# Shaping a minibinder against ribonuclease VapC

Our target was VapC, a bacterial ribonuclease from a family best known as the toxins of toxin–antitoxin systems. The site was a largely helical surface, mixing hydrophobic side chains with acidic groups and exposed loop backbone.

The target sequence: MTAYVLDTSAVLALVLHEPGGERVVDVLEQSVIDAVNLAEVVTKLNDAGYTDDTVRASIAALGLTVLALDGDDAIATGLLRTRTRARGLSLGDRACLARAASLDAVALTADRAWADMDIGVKVEMIR

The starting binder, a helical protein of 79 residues: MNKDTEIFMNIIIAIVKRADKILDENPSGDAEVREKFRRAKKRAAKLIIQLYKGDDNEEAIGDALELIKELRRAIREAQ

Predicted structure:
Amino acid sequence: MTAYVLDTSAVLALVLHEPGGERVVDVLEQSVIDAVNLAEVVTKLNDAGYTDDTVRASIAALGLTVLALDGDDAIATGLLRTRTRARGLSLGDRACLARAASLDAVALTADRAWADMDIGVKVEMIR
Amino acid sequence: MNKDTEIFMNIIIAIVKRADKILDENPSGDAEVREKFRRAKKRAAKLIIQLYKGDDNEEAIGDALELIKELRRAIREAQ
Repeated sequence: MTAYVLDTSAVLALVLHEPGGERVVDVLEQSVIDAVNLAEVVTKLNDAGYTDDTVRASIAALGLTVLALDGDDAIATGLLRTRTRARGLSLGDRACLARAASLDAVALTADRAWADMDIGVKVEMIR
Repeated sequence: MNKDTEIFMNIIIAIVKRADKILDENPSGDAEVREKFRRAKKRAAKLIIQLYKGDDNEEAIGDALELIKELRRAIREAQ
């Protein structure tokens, strides 16, 4: 049963040894990530100077269950725009939140912009 | 230390910390699972030193992937 949906920043906290990474390890076996958020993880690791091979190997080591964004997911992601506009959340952020809503799961994040949102989606801050 | 190996050290450290917490919270747990954790932690210490020194990185990364898989399986079985 899926209990958590990982945001980009949560995965980076584990991989880059930032505060809260241990919380991500705690729940990793009960977690999923959307492909768009995984793409952001890969992008940020490349931007930080890790080689393609290193990034691929590190993602493989995490063994994440990766979900594709289908049409219904895309609509749900887009519809979150109005309820999150004040927070400045990206497309990927909204995809993560939409997934958490659809699975009745907790969205796990390090991004303070997500704190205390009243949008009907469970959010947990890892730090 | 090589920048590429830093990422694997970070992952191993986080998972070992999680494994330690599970062992502390379940002192009467399955002896076989506890022995798996003990062996894995010993291997982790060796790999961390090897990764830090930067020698044989390709082999050390392969060993790290297998160790991470083993630790995650043991954590799942302990829960």

All the structures and binding outcomes here were estimated by computation, and none was measured. Each design was built on, and compared with, the best one so far, which we'll call the parent.

## 1. K17R+L65V

We began with K17R in the binder's first helix and L65V in its third. The starting binder had no reliable placement on the target, so neither old residue had contacts we could trust.

Binding-wise, the K17R+L65V variant was predicted to be improved, and it became the parent. V65 rested on target A57 and A61, while R17 made no lasting contact. A compact valine plausibly suited those small alanines, though the two changes were not separated.

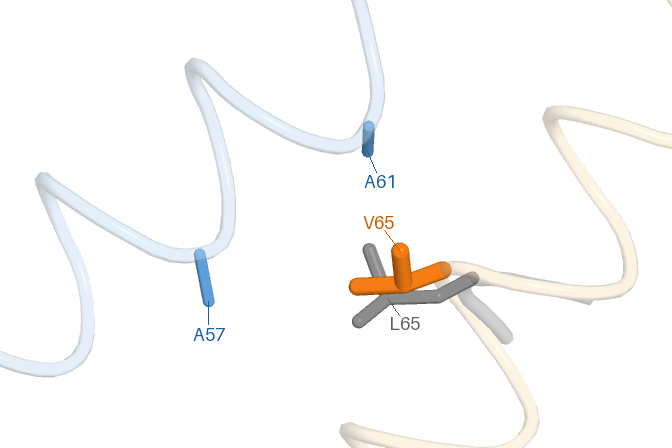
L65V beside target A57 and A61, with the old side chain gray, the new one orange and target residues blue. In every panel, a dashed line is a polar contact in that particular model; only those that persist from model to model count as bonds in the text.

## 2. D4Q

Near the binder's N-terminus, D4 lay against target T54. Here's what D4Q did in the model: it raised affinity, and we carried it forward.

Q4 hydrogen-bonded to the backbone of target G49 and T51 and to the threonines T51 and T54, while packing against Y50 and T51. Its extra length probably brought polar partners within reach.

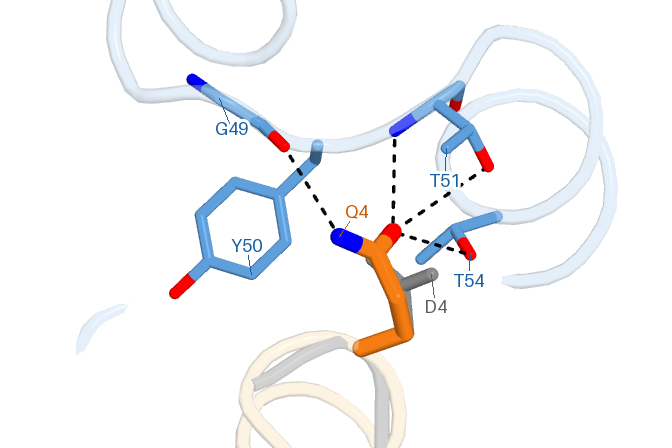
D4Q with target G49, Y50, T51 and T54.

## 3. K3T

Next door, binder K3 hydrogen-bonded to the backbone of target A48 and leaned on G49 and Y50. By the model's reckoning, the K3T variant was about as good a binder as the parent, which stayed in place.

T3 only grazed Y50. Apparently the lysine's contacts, out at the end of the helix, were worth little.

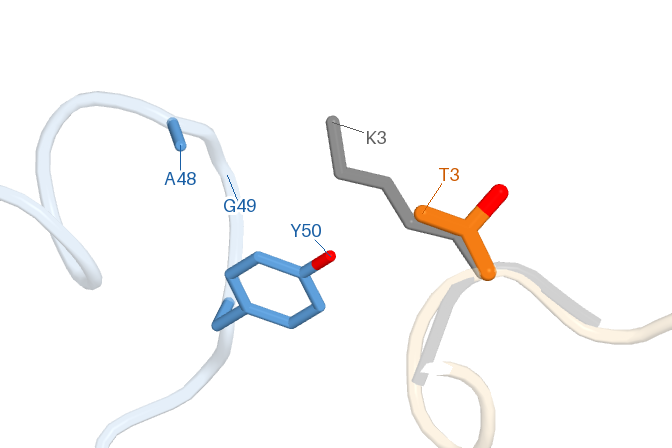
K3T with target A48, G49 and Y50.

## 4. K3S+R72Y

This design paired K3S with R72Y in helix 3. K3 had the contacts we just saw. R72 packed against target L28 and L62, formed a salt bridge with E29, and hydrogen-bonded to the backbone of L62 and G63.

The variant was predicted to bind less tightly than the parent and was dropped. S3 just brushed Y50, and Y72 kept only the packing on L28. Since shortening K3 had been tolerated, the lost polar contacts at 72 were the likelier cause.

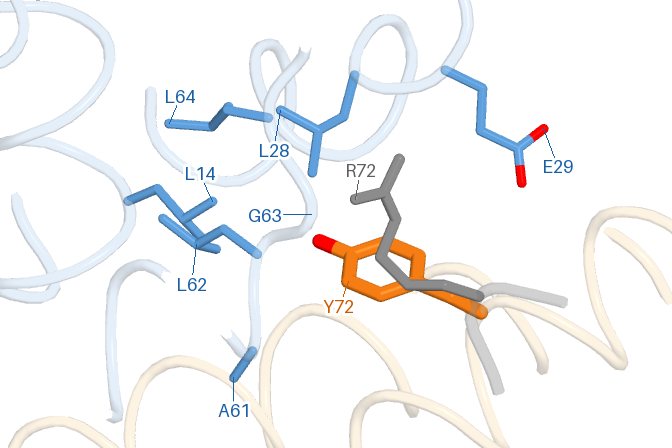
R72Y among target residues including L28, E29, L62 and G63.

## 5. I7M+I11L

Now consider two hydrophobic residues of helix 1. Binder I7 touched target V15, L45, Y50 and S58, and I11 touched V15 and L62. With I7M+I11L, the modelled binding was tighter, giving us a new parent.

M7 settled against V15, Y50 and T54, and L11 against L14. Elsewhere, binder V65 gained target A60 and binder I75 gained E29, while K3 and Q4 lost some contacts with the loop. Removing two beta-branched side chains may have let the helices seat better, but neither change could take the credit alone.

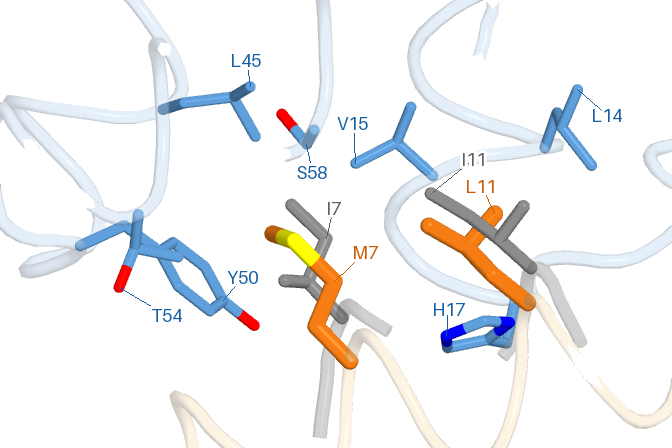
I7M+I11L among target residues including L14, V15, Y50 and T54.

## 6. N10Y

Binder N10, also in helix 1, sat against target H17. Binding-wise, the N10Y variant was computed to be improved, and it took over as parent.

Y10 had the same partner. An aromatic ring may have offered the histidine a broader surface, though no new contact appeared to explain the gain.

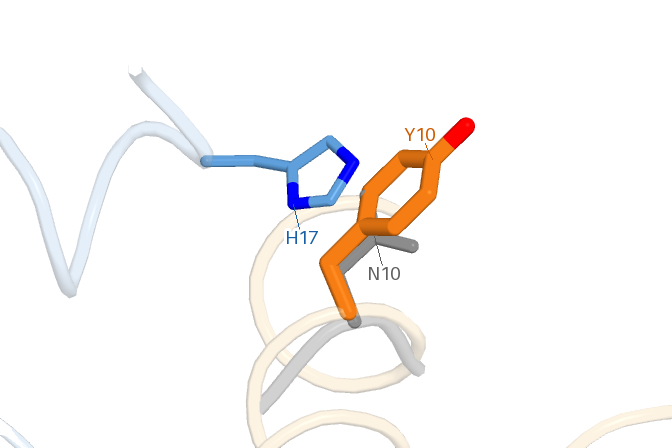
N10Y next to target H17.

## 7. M7A+F8K

Here two neighbors in helix 1 changed together. Binder M7 had covered target V15, Y50 and T54, and F8 had covered T54, A57 and S58. What M7A+F8K did was lower the predicted affinity sharply, so we kept the parent.

The variant could no longer be placed reliably. Alanine removed most of one hydrophobic side chain and lysine put a charge in place of the other, which together probably dismantled a central packing patch.

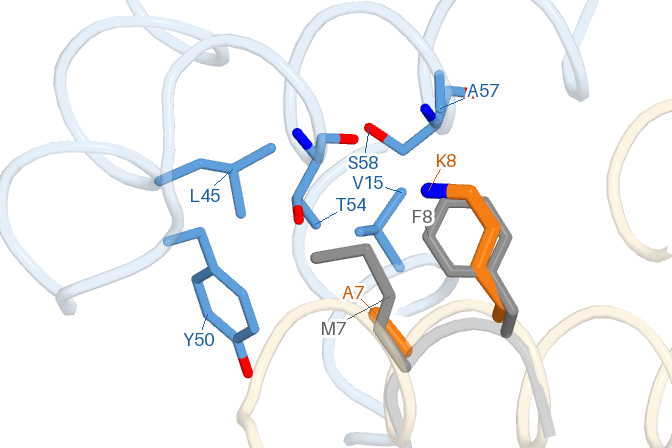
M7A+F8K laid onto the parent's pose, with target V15, L45, Y50, T54, A57 and S58.

## 8. R72K

In this parent, binder R72 touched target L28, paired with E29 and hydrogen-bonded to the backbone of L62. By the model's reckoning, the R72K variant matched the parent, and it was not adopted.

K72 gave up the salt bridge but hydrogen-bonded to the backbone of A61 and L62. That suggested a long, positive side chain reaching the backbone could serve even without pairing with E29.

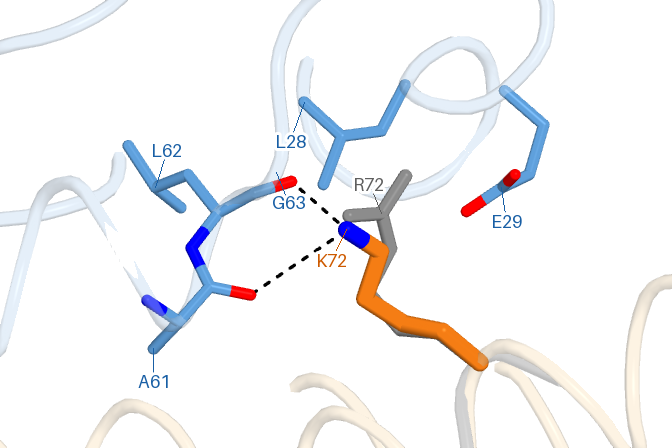
R72K with target L28, E29, A61, L62 and G63.

## 9. Q4N+R17Q

Both changes fell in helix 1. Binder Q4 hydrogen-bonded to target G49, T51 and T54 and packed against Y50 and T54, whereas R17 only skimmed E22. The Q4N+R17Q variant was expected to bind less tightly than the parent, and we set it aside.

N4 held T54 and the T51 backbone but lost G49 and Y50, and Q17 had no steady partner. Shorter reach at 4 or the lost charge at 17 could have been responsible.

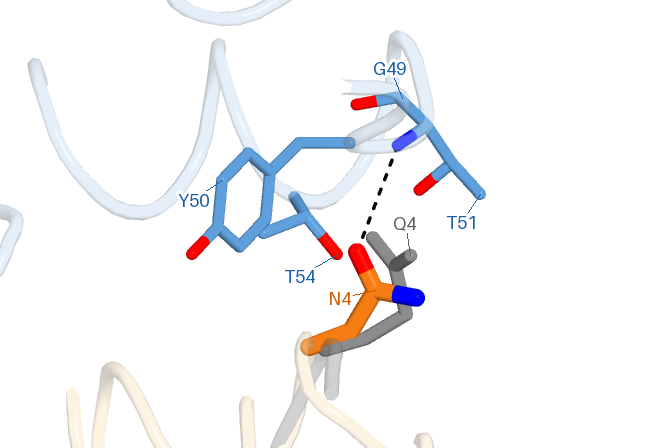
Q4N with target G49, Y50, T51 and T54.

## 10. Q4E

Q4E altered that same glutamine, with its hold on target G49, Y50, T51 and T54, keeping the length and adding a negative charge. The modelled binding was much like the parent's, so Q4 stayed.

E4 kept the same reduced set of contacts as N4, and binder K3 regained target G49. Contacts alone therefore did not explain the previous result. With glutamine ahead of aspartate and level with glutamate, length seemed to matter more than charge.

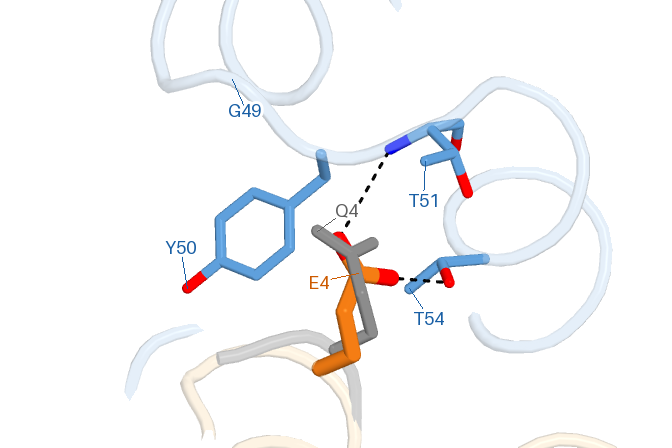
Q4E with target G49, Y50, T51 and T54.

## 11. V65W+I68H

Over in helix 3, binder V65 lay on target A57, A60 and A61, with I68 also on A61. Binding-wise, the V65W+I68H variant was predicted to be severely impaired, and it was discarded.

No dependable binding arrangement emerged. Alanines let a partner helix approach closely, so a bulky tryptophan and a polar histidine were probably hard to accommodate, although we could not divide the blame.

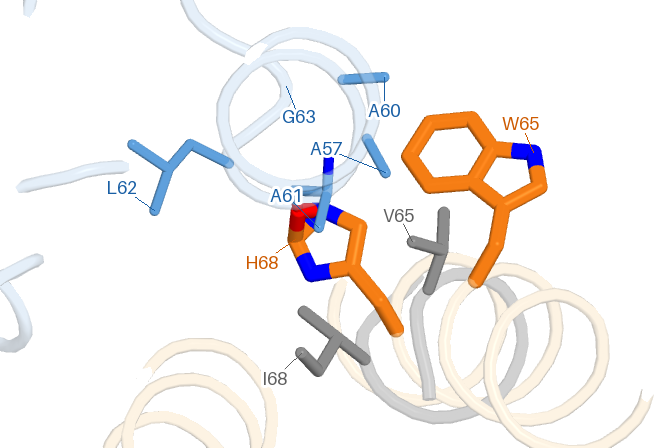
V65W+I68H with target A57, A60, A61, L62 and G63.

## 12. I68P

This time binder I68, resting on target A61, changed by itself. In the model, I68P lowered affinity greatly, and the parent stood.

P68 still touched A61, but binder V65 lost that alanine and binder R76 lost its packing on target E29. Proline lacks the backbone NH that a helix needs, so it likely distorted helix 3 and disturbed contacts on either side.

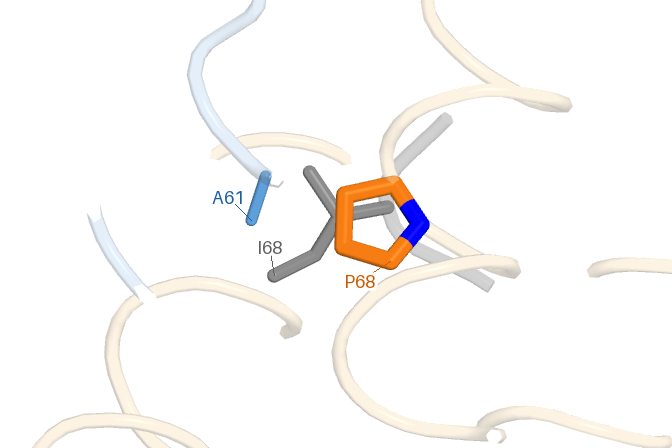
I68P beside target A61.

## 13. M7I+Y10N

These changes restored two starting residues in helix 1, where M7 touched target V15, Y50 and T54, and Y10 touched H17. By the model's reckoning, the M7I+Y10N variant was a far weaker binder than the parent, and it went no further.

I7 kept V15 and Y50 but lost T54, while N10 still met H17. Branched isoleucine may have fitted less well than flexible methionine, but the tyrosine's removal could also have contributed.

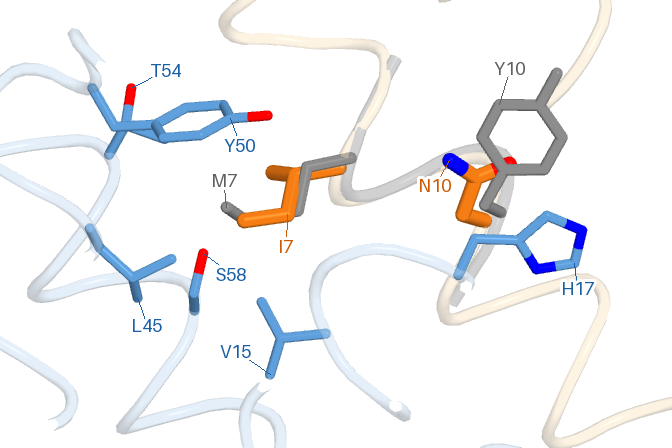
M7I+Y10N among target residues including V15, H17, Y50 and T54.

## 14. I15N

Binder I15, in helix 1, made only glancing contact with target V25. The I15N variant was predicted to bind about as tightly as the parent, which we retained.

N15 grazed V25 too. Other contacts shuffled: binder R18 gained a salt bridge with target E29, for example, while R72 lost its bond to the L62 backbone. Position 15 seemed too peripheral for its polarity to matter much.

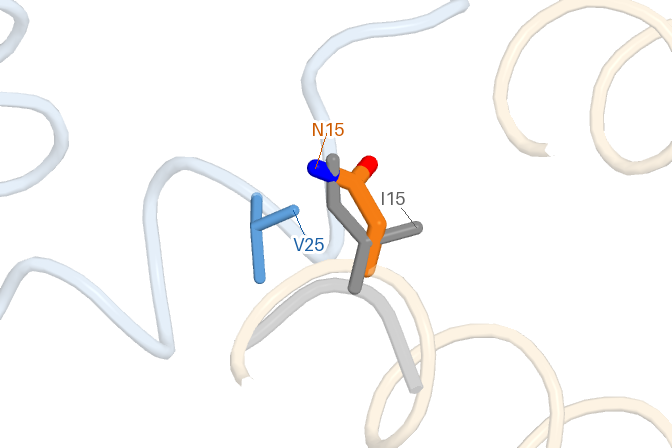
I15N near target V25.

## 15. R72A

We returned to binder R72 and its contacts with target L28, E29 and the L62 backbone. With R72A, the computed binding was far looser, so the arginine stayed.

A72 had no lasting contact with the target. Because this was a single change, it gave good evidence that the long side chain was an anchor.

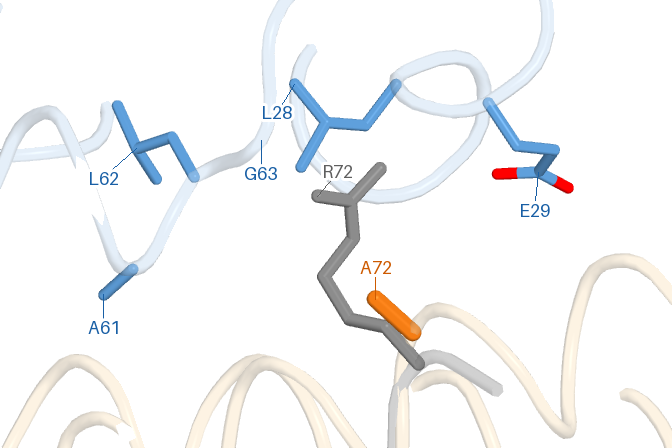
R72A with target L28, E29, A61, L62 and G63.

## 16. R72T

R72T put a short polar residue in place of the same arginine, which spanned target L28, E29 and L62. Binding-wise, this variant was predicted to be heavily impaired, and it was dropped.

T72 merely packed against E29, and a new contact between binder K69 and target A61 did not compensate. Threonine could form hydrogen bonds in principle, but presumably lacked the reach and charge that arginine and lysine shared.

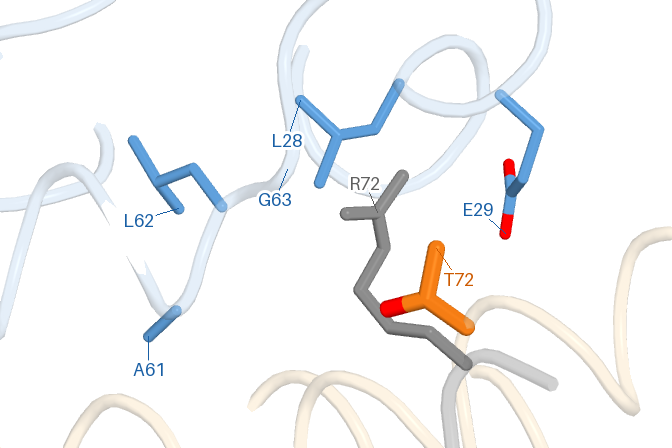
R72T with target L28, E29, A61, L62 and G63.

## 17. A45E+N57Q

Neither binder A45, in helix 2, nor N57, in helix 3, had a steady contact with the target. What A45E+N57Q did was raise the predicted affinity, making this design the parent.

E45 still touched nothing consistently, and Q57 only brushed target T54. Farther away, binder R76 gained a salt bridge with target E29. The effect may have been indirect, since the changed residues' own contacts did not explain it.

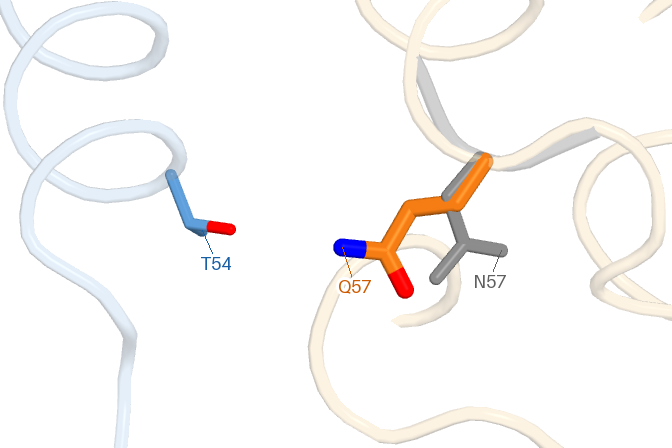
N57Q near target T54.

## 18. Y10N+K46R

Binder Y10 lay against target H17, while K46, in helix 2, had no regular partner on the target. By the model's reckoning, the Y10N+K46R variant was about as good a binder as the parent, so nothing was carried forward.

N10 kept H17, and R46 stayed clear of the interface. Tyrosine was thus dispensable in this setting, which hinted that M7I had mattered more in design 13, though the backgrounds differed.

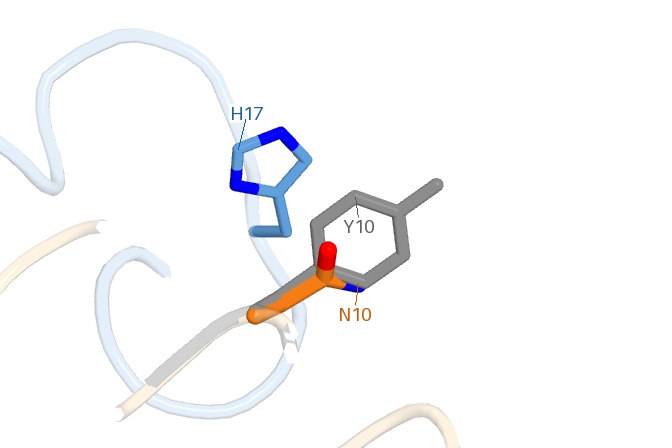
Y10N next to target H17.

## 19. L11I+R18H

In helix 1, binder L11 packed against target L14. R18 lay across V25 and D26, with a backbone hydrogen bond and a salt bridge to D26. The L11I+R18H variant was predicted to bind about as tightly as the parent, which remained in place.

I11 only skimmed L14 and V15, while H18 kept the packing and hydrogen-bonded to D26. That bond may have stood in for the salt bridge, and both positions appeared to have some latitude.

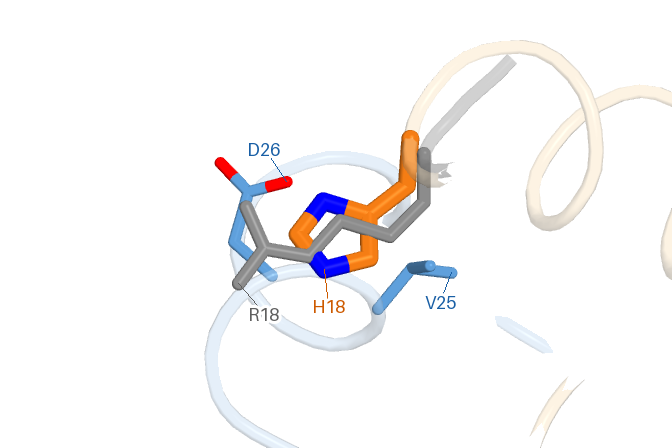
R18H with target V25 and D26.

## What the predictions favored

The best design overall was design 17, carrying D4Q, I7M, N10Y, I11L, K17R, A45E, N57Q and L65V. It had a confidently modelled interface and was predicted to bind far better than the start.

Its sequence: MNKQTEMFMYLIIAIVRRADKILDENPSGDAEVREKFRRAKKRAEKLIIQLYKGDDQEEAIGDAVELIKELRRAIREAQ

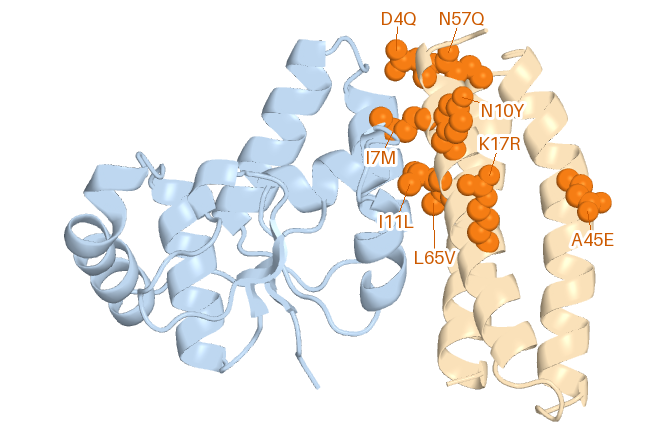
The whole final complex, with the target pale blue, the binder pale orange and side chains that differ from the start as orange spheres.

So what did this target want? Helices 1 and 3 carried the interface. The predictions favored hydrophobic side chains at binder positions 7 and 8, with methionine and phenylalanine covering target V15, Y50, T54, A57 and S58. They also favored modest aliphatic residues at 65 and 68 against the target's alanines. Most evidence for both patches came from paired changes.

Around that packing, the predictions favored polar residues with reach: glutamine or glutamate at binder position 4 for target T51 and T54, and arginine or lysine at 72 for the backbone around target L62. Binder R18, K21 and R76 added salt bridges to target D26 and E29, though none was tested alone. Tyrosine at 10 helped in one setting, while positions 3, 11, 15 and 18 tolerated alternatives.

The predictions argued against short side chains at 72, proline within helix 3, large rings at 65 and 68 together, and stripping the hydrophobic pair from 7 and 8.